# Reshaping a Minibinder for TonB, One Design at a Time

The target is the energy transducer TonB from Variovorax, possibly one domain of it.

Target sequence: MAACRDLGTPIFPTLVFPRAAREAHQDGWVILEHDVVDGRMTNIRVVASSPQGMFEESVTTWAPSVYFPLQKDGRGCRRPFVFHNQ

Starting binder sequence, 94 residues: MSLLERAKEALKAYKNDPHAKLLVEIFESFEDSVKRIKDKDEKKIARDFLKNLVRSIERYAKGRKLPKPVSASKNYAYFRFDDDGDFIAVARSQ

Co-folded model of the target and the binder:
Amino acid sequence: MAACRDLGTPIFPTLVFPRAAREAHQDGWVILEHDVVDGRMTNIRVVASSPQGMFEESVTTWAPSVYFPLQKDGRGCRRPFVFHNQ
Amino acid sequence: MSLLERAKEALKAYKNDPHAKLLVEIFESFEDSVKRIKDKDEKKIARDFLKNLVRSIERYAKGRKLPKPVSASKNYAYFRFDDDGDFIAVARSQ
């Protein structure tokens, strides 16, 4: 399998903090597993999250907007996306 | 020593750096939530990520090259830790 390394810094739009979580002052995170092909995340799935049911959809609907300008391919990437209240 | 204690120790020279403070806060929240995960496979995945994150923090702090956010705004920050592509993307509430 191709490794998931040296992919460079992605470019992405703002990840939206869900309104329900913001109003509840709820922190959380999602860990995605995905590949990168032609600069885009593919085969995206959630492999861990906390709390359940709060942040997953925000991340998975946003993830296709992420772009890796180096255009290197990778497989089996795991990446956290953290939702942190100030 | 816990993973949180390791992260705090590695970042103690940067205690007045707002990025190091943010990383500690994120780590603290993340570790606390991992303890409450019931699914053993999810818990292992999350714990393994925390271990890798601590090792990355320790490596960068030793090198005096604690990464600054590569891209940041009031609504998010992106930290890149090493050549292996590890990073944290952070969404902040407004």
């Amino acid at each position: 399998m191709a490794a998931c390394r040296d992919l460079g810094t992605p470019i992405f739009p703002t990840l939206v903090f869900p309104r329900a979580a913001r109003e509840a002052h709820q922190d959380g995170w999602v860990i995605l597993e995905h590949d990168v092909v032609d600069g885009r995340m593919t085969n995206i799935r959630v492999v861990a999250s906390s709390p359940q049911g709060m942040f997953e959809e925000s991340v998975t609907t946003w993830a296709p907007s992420v772009y890796f300008p180096l255009q290197k391919d990778g497989r089996g990437c795991r990446r956290p996306f953290v939702f942190h209240n100030q | 020593m816990s993973l949180l204690e390791r992260a705090k120790e590695a970042l103690k020279a940067y205690k007045n750096d707002p990025h190091a403070k943010l990383l500690v806060e994120i780590f603290e929240s993340f570790e606390d939530s991992v303890k409450r995960i019931k699914d053993k496979d999810e818990k292992k995945i999350a714990r393994d990520f925390l271990k890798n994150l601590v090792r990355s923090i320790e490596r960068y702090a030793k090198g005096r090259k604690l990464p600054k956010p590569v891209s940041a705004s009031k609504n998010y920050a992106y930290f890149r830790f090493d050549d292996d592509g590890d990073f944290i993307a952070v969404a902040r509430s407004q």

The structures are modelled, and each effect on binding reported here comes from a computed interface score, not from an experiment.

## 1. What happens with p.Phe30Arg + p.Phe87Asp?

This design comes out ahead in the prediction and becomes the parent sequence. In binder helix 2, Phe30 packs against the target's Trp29 and Val82. Arg30 keeps Trp29, adds Gly28 and forms a salt bridge with the target's Asp27. In binder strand 3, Phe87 lies against the target's Arg79, while Asp87 forms a salt bridge with it. A polar partner for Arg79 plausibly helps, but the two replacements arrive together, so neither earns the credit alone.

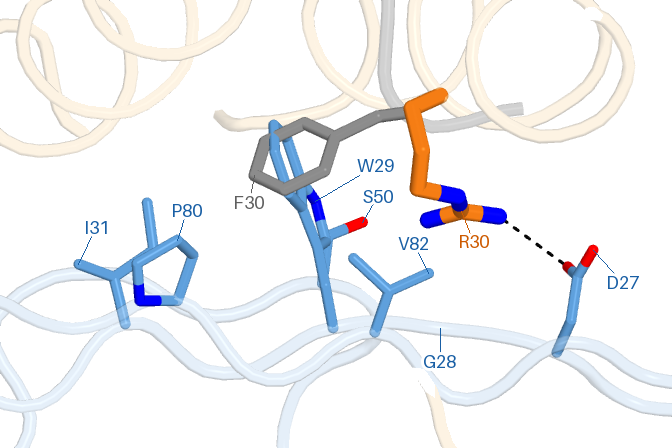
Close-up of p.Phe30Arg near the target's Asp27, Gly28 and Trp29, with the old side chain in gray, the new one in orange and the target's residues in blue. Only one of the repeated predictions is pictured each time, with dashes for its possible hydrogen bonds; the text goes by what most predictions agree on, which may be fewer bonds.

## 2. Can p.Tyr78Met + p.Asp82Tyr improve the strand 2 side?

Far from it: the design comes out a long way behind in the prediction, and the parent sequence stands. Tyr78, in binder strand 2, packs on the target's Thr9, Pro10 and Phe12 and hydrogen-bonds to its Arg79. Met78 keeps only Pro10 and Phe12. In the nearby loop, Asp82 offers a backbone hydrogen bond to the target's Arg5, and Tyr82 holds no lasting contact. Part of the drop may come from methionine having no hydroxyl group to bond with, though the pair is not separated.

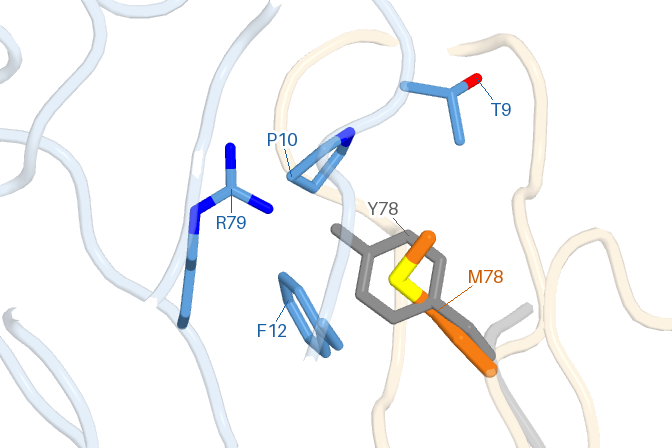
Close-up of p.Tyr78Met beside the target's Thr9, Pro10, Phe12 and Arg79.

## 3. What do p.Ser29Ile + p.Arg80Leu do?

Behind the parent sequence is where the prediction puts this design, so nothing is carried forward. Ser29, in binder helix 2, only grazes the target's Asp27, and Ile29 packs on it. In strand 2, the Arg80 side chain hydrogen-bonds to the backbone of the target's Arg5 and packs on Gly8. Leu80 makes only slight contact with Thr9. One plausible cost is an oily side chain left with little to pack against, but the contacts do not show which replacement matters more.

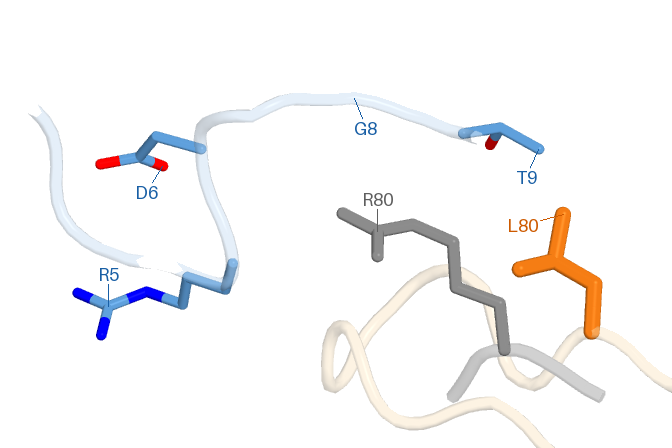
Close-up of p.Arg80Leu near the target's Arg5, Asp6, Gly8 and Thr9.

## 4. Does p.Ile26Pro + p.Asp84Met suit helix 2 and the loop?

The prediction places this design far behind, and the parent sequence is kept. Yet position 26, within binder helix 2, gains contact: Ile26 only brushes the target's Val82, whereas Pro26 packs on Val82 and His84. Asp84, in the loop, lightly touches Arg5, and Met84 touches nothing steadily. Elsewhere, binder Leu22 loses His84 and Leu50 loses Trp29. Proline fits poorly inside a helix, which may outweigh its new contacts, though Met84 could share the blame.

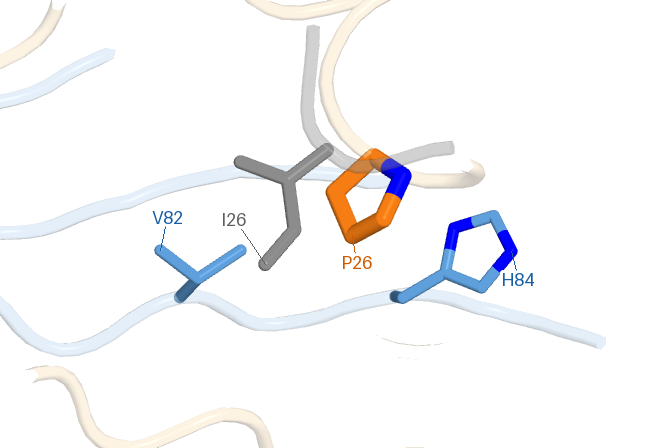
Close-up of p.Ile26Pro beside the target's Val82 and His84.

## 5. How does the loop take p.Asp83Glu + p.Gly85Ile?

It comes out behind in the prediction, leaving the parent sequence unchanged. Asp83 and Gly85 each use their backbone to hydrogen-bond to the target's Arg5. With the replacements, Glu83 barely reaches Arg5 and Ile85 has no steady partner, so both bonds disappear. Isoleucine is much bulkier than glycine and may disturb the loop, but the longer acid at 83 changes at the same time.

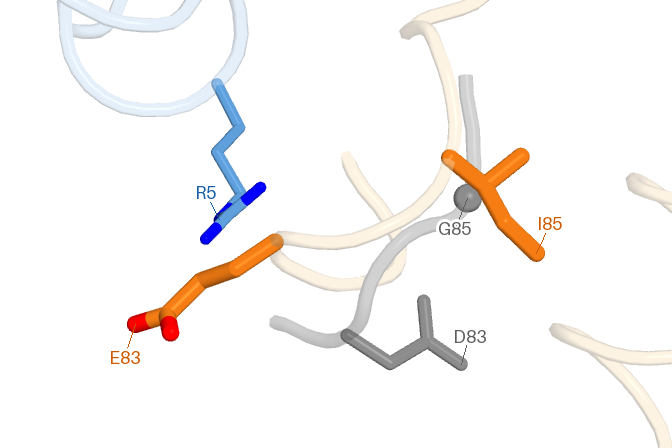
Close-up of p.Asp83Glu + p.Gly85Ile near the target's Arg5, with the old binder laid onto the new pose.

## 6. What follows from p.Leu50Ile + p.Ala89Lys?

A large drop: this design comes out far behind in the prediction and is set aside. Leu50, in binder helix 3, packs on the target's Trp29, a contact Ile50 does not keep. In strand 3, Ala89 packs on the target's Phe12 and Phe81 while its backbone pairs with Pro80 and Val82. Lys89 keeps the packing but loses the pairing with Pro80. A positive charge probably sits uneasily among these oily neighbours, although the loss at position 50 may contribute.

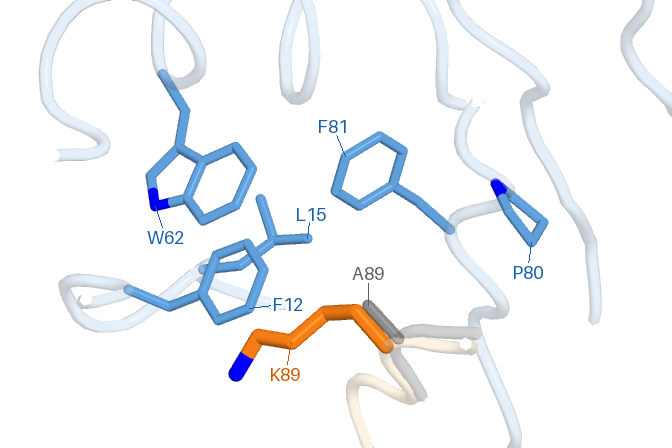
Close-up of p.Ala89Lys among the target's Phe12, Leu15, Trp62, Pro80 and Phe81.

## 7. What do p.Arg30Met + p.Ala91Val change?

Here the design comes out ahead in the prediction, and it becomes the new parent sequence. Arg30 gives up its salt bridge with the target's Asp27, and Met30 packs on Trp29 alone. In strand 3, Ala91 packs on the target's Phe83, while Val91 reaches Leu15 as well. Both pair through the backbone with Val82 and His84. The larger oily side chain at 91 may fill this spot better, but the gain belongs to the pair as tested.

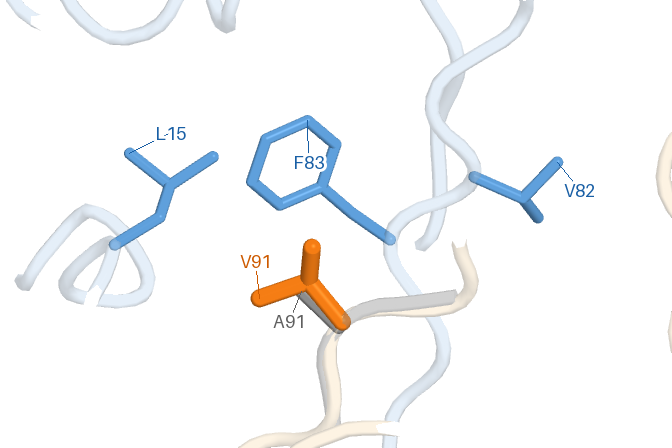
Close-up of p.Ala91Val beside the target's Leu15, Val82 and Phe83.

## 8. Is there room for p.Asp87Phe + p.Val91Met?

By the prediction, this design comes out behind, so the parent sequence remains. Asp87 holds the target's Arg79 in a salt bridge, whereas Phe87 packs on Arg79 and Pro80. Met91 exchanges Leu15 for the target's Trp62 and Phe81, keeping Phe83 and the backbone pairing. Phenylalanine cannot offer Arg79 an opposite charge or a hydrogen bond, a likely cost, but the methionine's share is unknown.

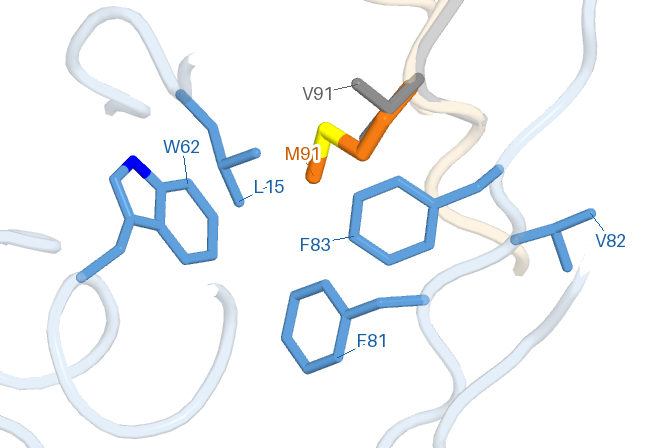
Close-up of p.Val91Met near the target's Leu15, Trp62, Phe81, Val82 and Phe83.

## 9. What becomes of strand 3 with p.Ile88Glu + p.Val91Ser?

The design falls far behind in the prediction, and neither replacement is kept. Ile88 packs on the target's Pro80 and Val82, while Val91 packs on Leu15 and Phe83 and pairs through its backbone with Val82 and His84. Glu88 and Ser91 hold none of this. The binder also settles in a different pose, which limits any residue-by-residue comparison. Putting polar side chains where oily ones pack is a plausible cause.

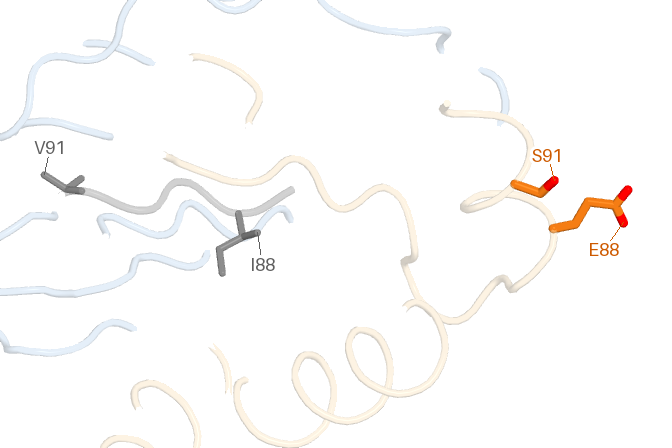
Close-up of p.Ile88Glu + p.Val91Ser, with the old binder laid onto the new pose and no target residue close enough to be drawn.

## 10. Does p.Ile37Phe + p.Asp84Asn make better use of the surface?

More contact appears, yet the design comes out far behind in the prediction and the parent sequence holds. Ile37, in a binder loop, packs on the target's Trp29. Phe37 keeps it and adds Ala48, Ser49 and Ser50. Asn84 packs on Arg5, which Asp84 only grazes. Meanwhile, two hydrogen bonds to the target's Arg5 vanish, one from the Arg80 side chain and one from the Asp83 backbone. Those losses are visible, but the contacts do not explain so large a drop.

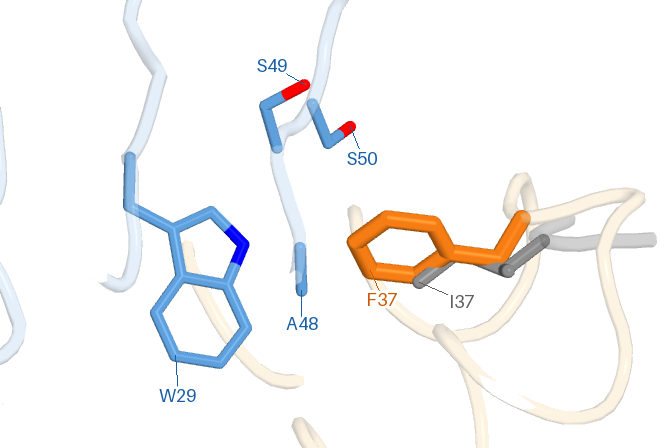
Close-up of p.Ile37Phe near the target's Trp29, Ala48, Ser49 and Ser50.

## 11. What do p.Ser29Ile + p.Ala89Val bring?

Together they come out ahead in the prediction, and the design becomes the parent sequence. Ser29 barely meets the target's Asp27, but Ile29 packs on Asp27, Gly28, Val82 and His84. Val89 retains what Ala89 has: packing on Phe12 and Phe81, and backbone pairing with Pro80 and Val82. There is a price, since binder Ile88 loses its packing on Pro80 and Val82. The extra oily surface may well help, but its benefit cannot be divided between the two positions.

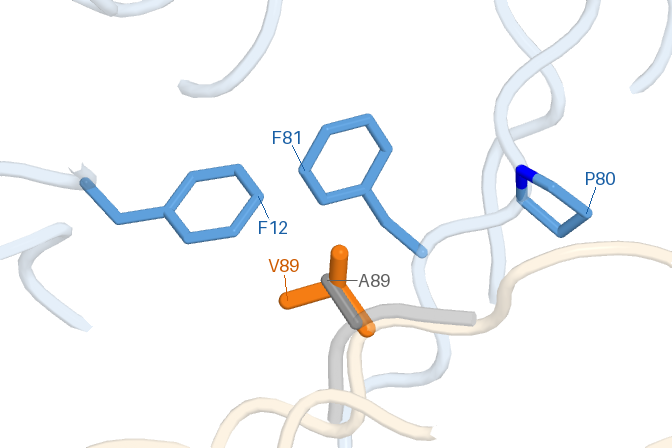
Close-up of p.Ala89Val beside the target's Phe12, Pro80 and Phe81.

## 12. Can p.Arg80Lys + p.Asp87Asn do the same work?

The design comes out level with its parent in the prediction, so the parent sequence stays. Arg80 hydrogen-bonds to the backbone of the target's Arg5 and Gly8, and Lys80 keeps only the Gly8 bond. Asn87 loses the salt bridge with Arg79 but hydrogen-bonds to it and to the backbone of Arg78. Asparagine has no charge but is still polar, which may be enough here.

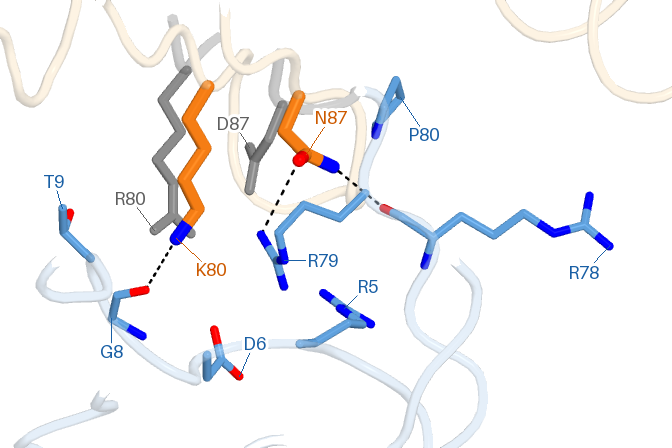
Close-up of p.Arg80Lys + p.Asp87Asn near the target's Arg5, Gly8, Arg78 and Arg79.

## 13. How much rests on the side chains changed by p.Glu25Thr + p.Arg80Ser?

Little, apparently: the design comes out even in the prediction, and the parent sequence is retained. Glu25, in helix 2, packs on and hydrogen-bonds to the target's His84, while Thr25 only packs. Ser80 makes none of Arg80's contacts with Arg5 and Gly8. Serine's small size may at least make it harmless there, though opposing effects could also cancel out.

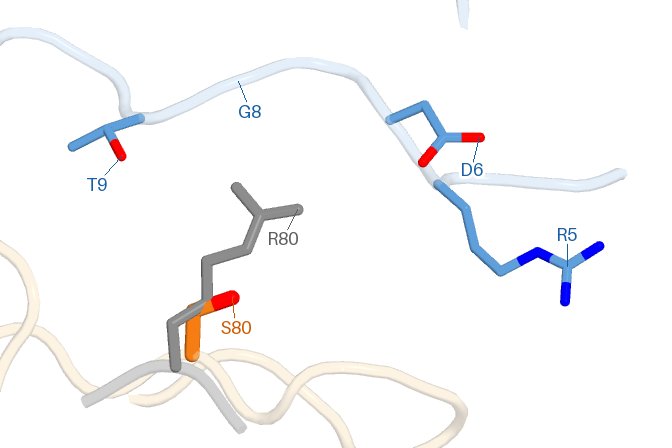
Close-up of p.Arg80Ser near the target's Arg5, Asp6, Gly8 and Thr9.

## 14. What does p.Asp84Lys + p.Ser93Asp trade?

Neither ahead nor behind in the prediction, this design leaves the parent sequence in place. Lys84 touches the target's Arg5 as faintly as Asp84 does. Ser93, near the binder's end, packs on Phe17, Arg22 and Asn85 and hydrogen-bonds to His84, Asn85 and Gln86. Asp93 loses those bonds and the Asn85 packing but gains a salt bridge with the target's Arg22. That pairing of opposite charges may offset the losses.

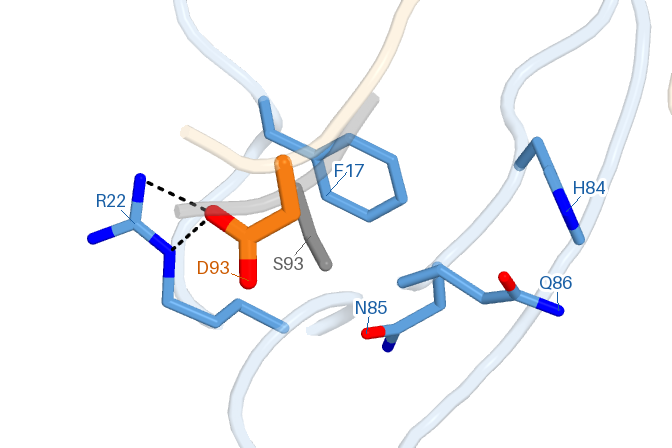
Close-up of p.Ser93Asp near the target's Phe17, Arg22, His84, Asn85 and Gln86.

## 15. Do p.Met30Ile + p.Ile37Phe fit around Trp29?

The prediction has this design behind, and the parent sequence is unchanged. Ile30 packs on the target's Trp29, just as Met30 does. Phe37 also keeps Trp29 and adds Ser50, while binder Ile45 gains Ala48. Nothing in these contacts accounts for the result. A poorer fit of the reshaped side chains is possible, but it is not something the contacts show.

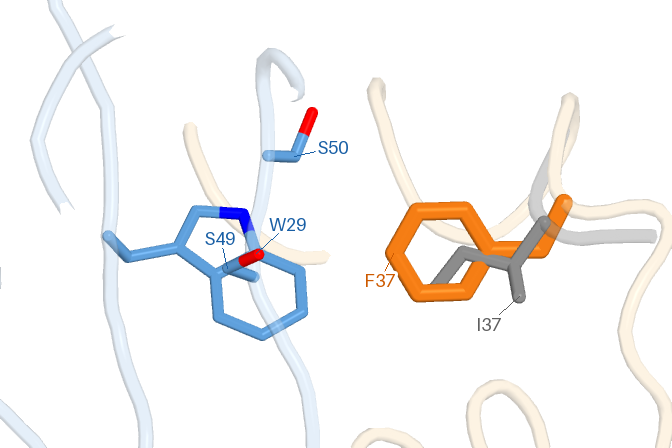
Close-up of p.Ile37Phe beside the target's Trp29, Ser49 and Ser50.

## 16. Is a shorter acid enough in p.Glu42Asp + p.Asp84His?

It comes out behind in the prediction, and the parent sequence is kept. Glu42, in helix 3, packs on the target's Ala48 and hydrogen-bonds to the backbone of Ser49. Asp42 only skims Val47 and Ala48. His84 loses even the faint touch on Arg5. Aspartate carries the same charge on a shorter side chain, so reach is a likely problem, with His84 as a possible contributor.

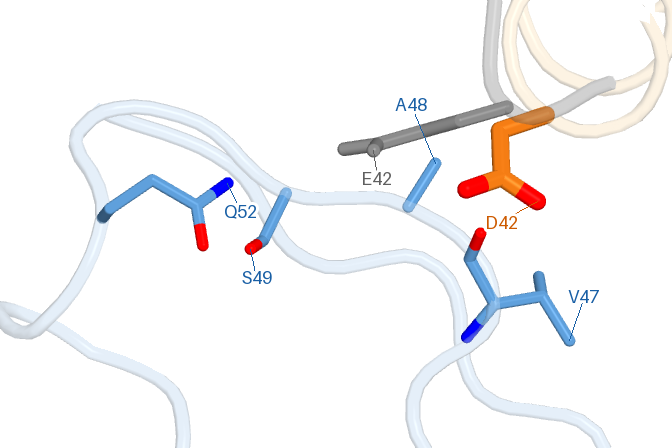
Close-up of p.Glu42Asp near the target's Val47, Ala48, Ser49 and Gln52.

## What does this target want from a binder?

The best design overall is the one from question 11. Relative to the start it carries p.Ser29Ile + p.Phe30Met + p.Phe87Asp + p.Ala89Val + p.Ala91Val, and it comes out far ahead in the prediction.

Final binder sequence: MSLLERAKEALKAYKNDPHAKLLVEIFEIMEDSVKRIKDKDEKKIARDFLKNLVRSIERYAKGRKLPKPVSASKNYAYFRFDDDGDDIVVVRSQ

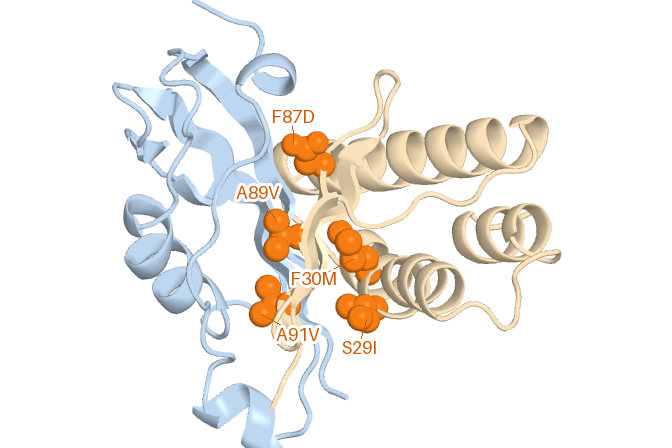
The whole final complex, with the target in pale blue, the binder in pale orange and the side chains that differ from the start as orange spheres.

The predictions favor an oily face on helix 2 and the loop after it. Met30, Val34 and Ile37 gather around the target's Trp29, and Ile29 reaches Val82 and His84. Ile29 appears in one design that gains and one that loses, so its value may depend on its companions. Phe37 falls behind both times, despite added contacts, and proline at 26 is best avoided.

On strand 3, medium-sized oily side chains are favored at 89 and 91, where valine sits in the best design. Lysine at 89, and methionine or serine at 91, appear only in designs that fall behind. Position 87 seems to want a polar partner for the target's Arg79: aspartate, or perhaps asparagine, rather than phenylalanine.

Elsewhere, the safer choices are Tyr78 against Pro10 and Phe12, Glu42 with its reach to Ser49, and Asp83 and Gly85 with their backbone bonds to Arg5. Positions 25, 80 and 93 look more forgiving, although leucine at 80 appears in a losing design. Position 84 gives no clear lesson. Because every design pairs two replacements, each of these preferences remains a prediction to be tested one residue at a time.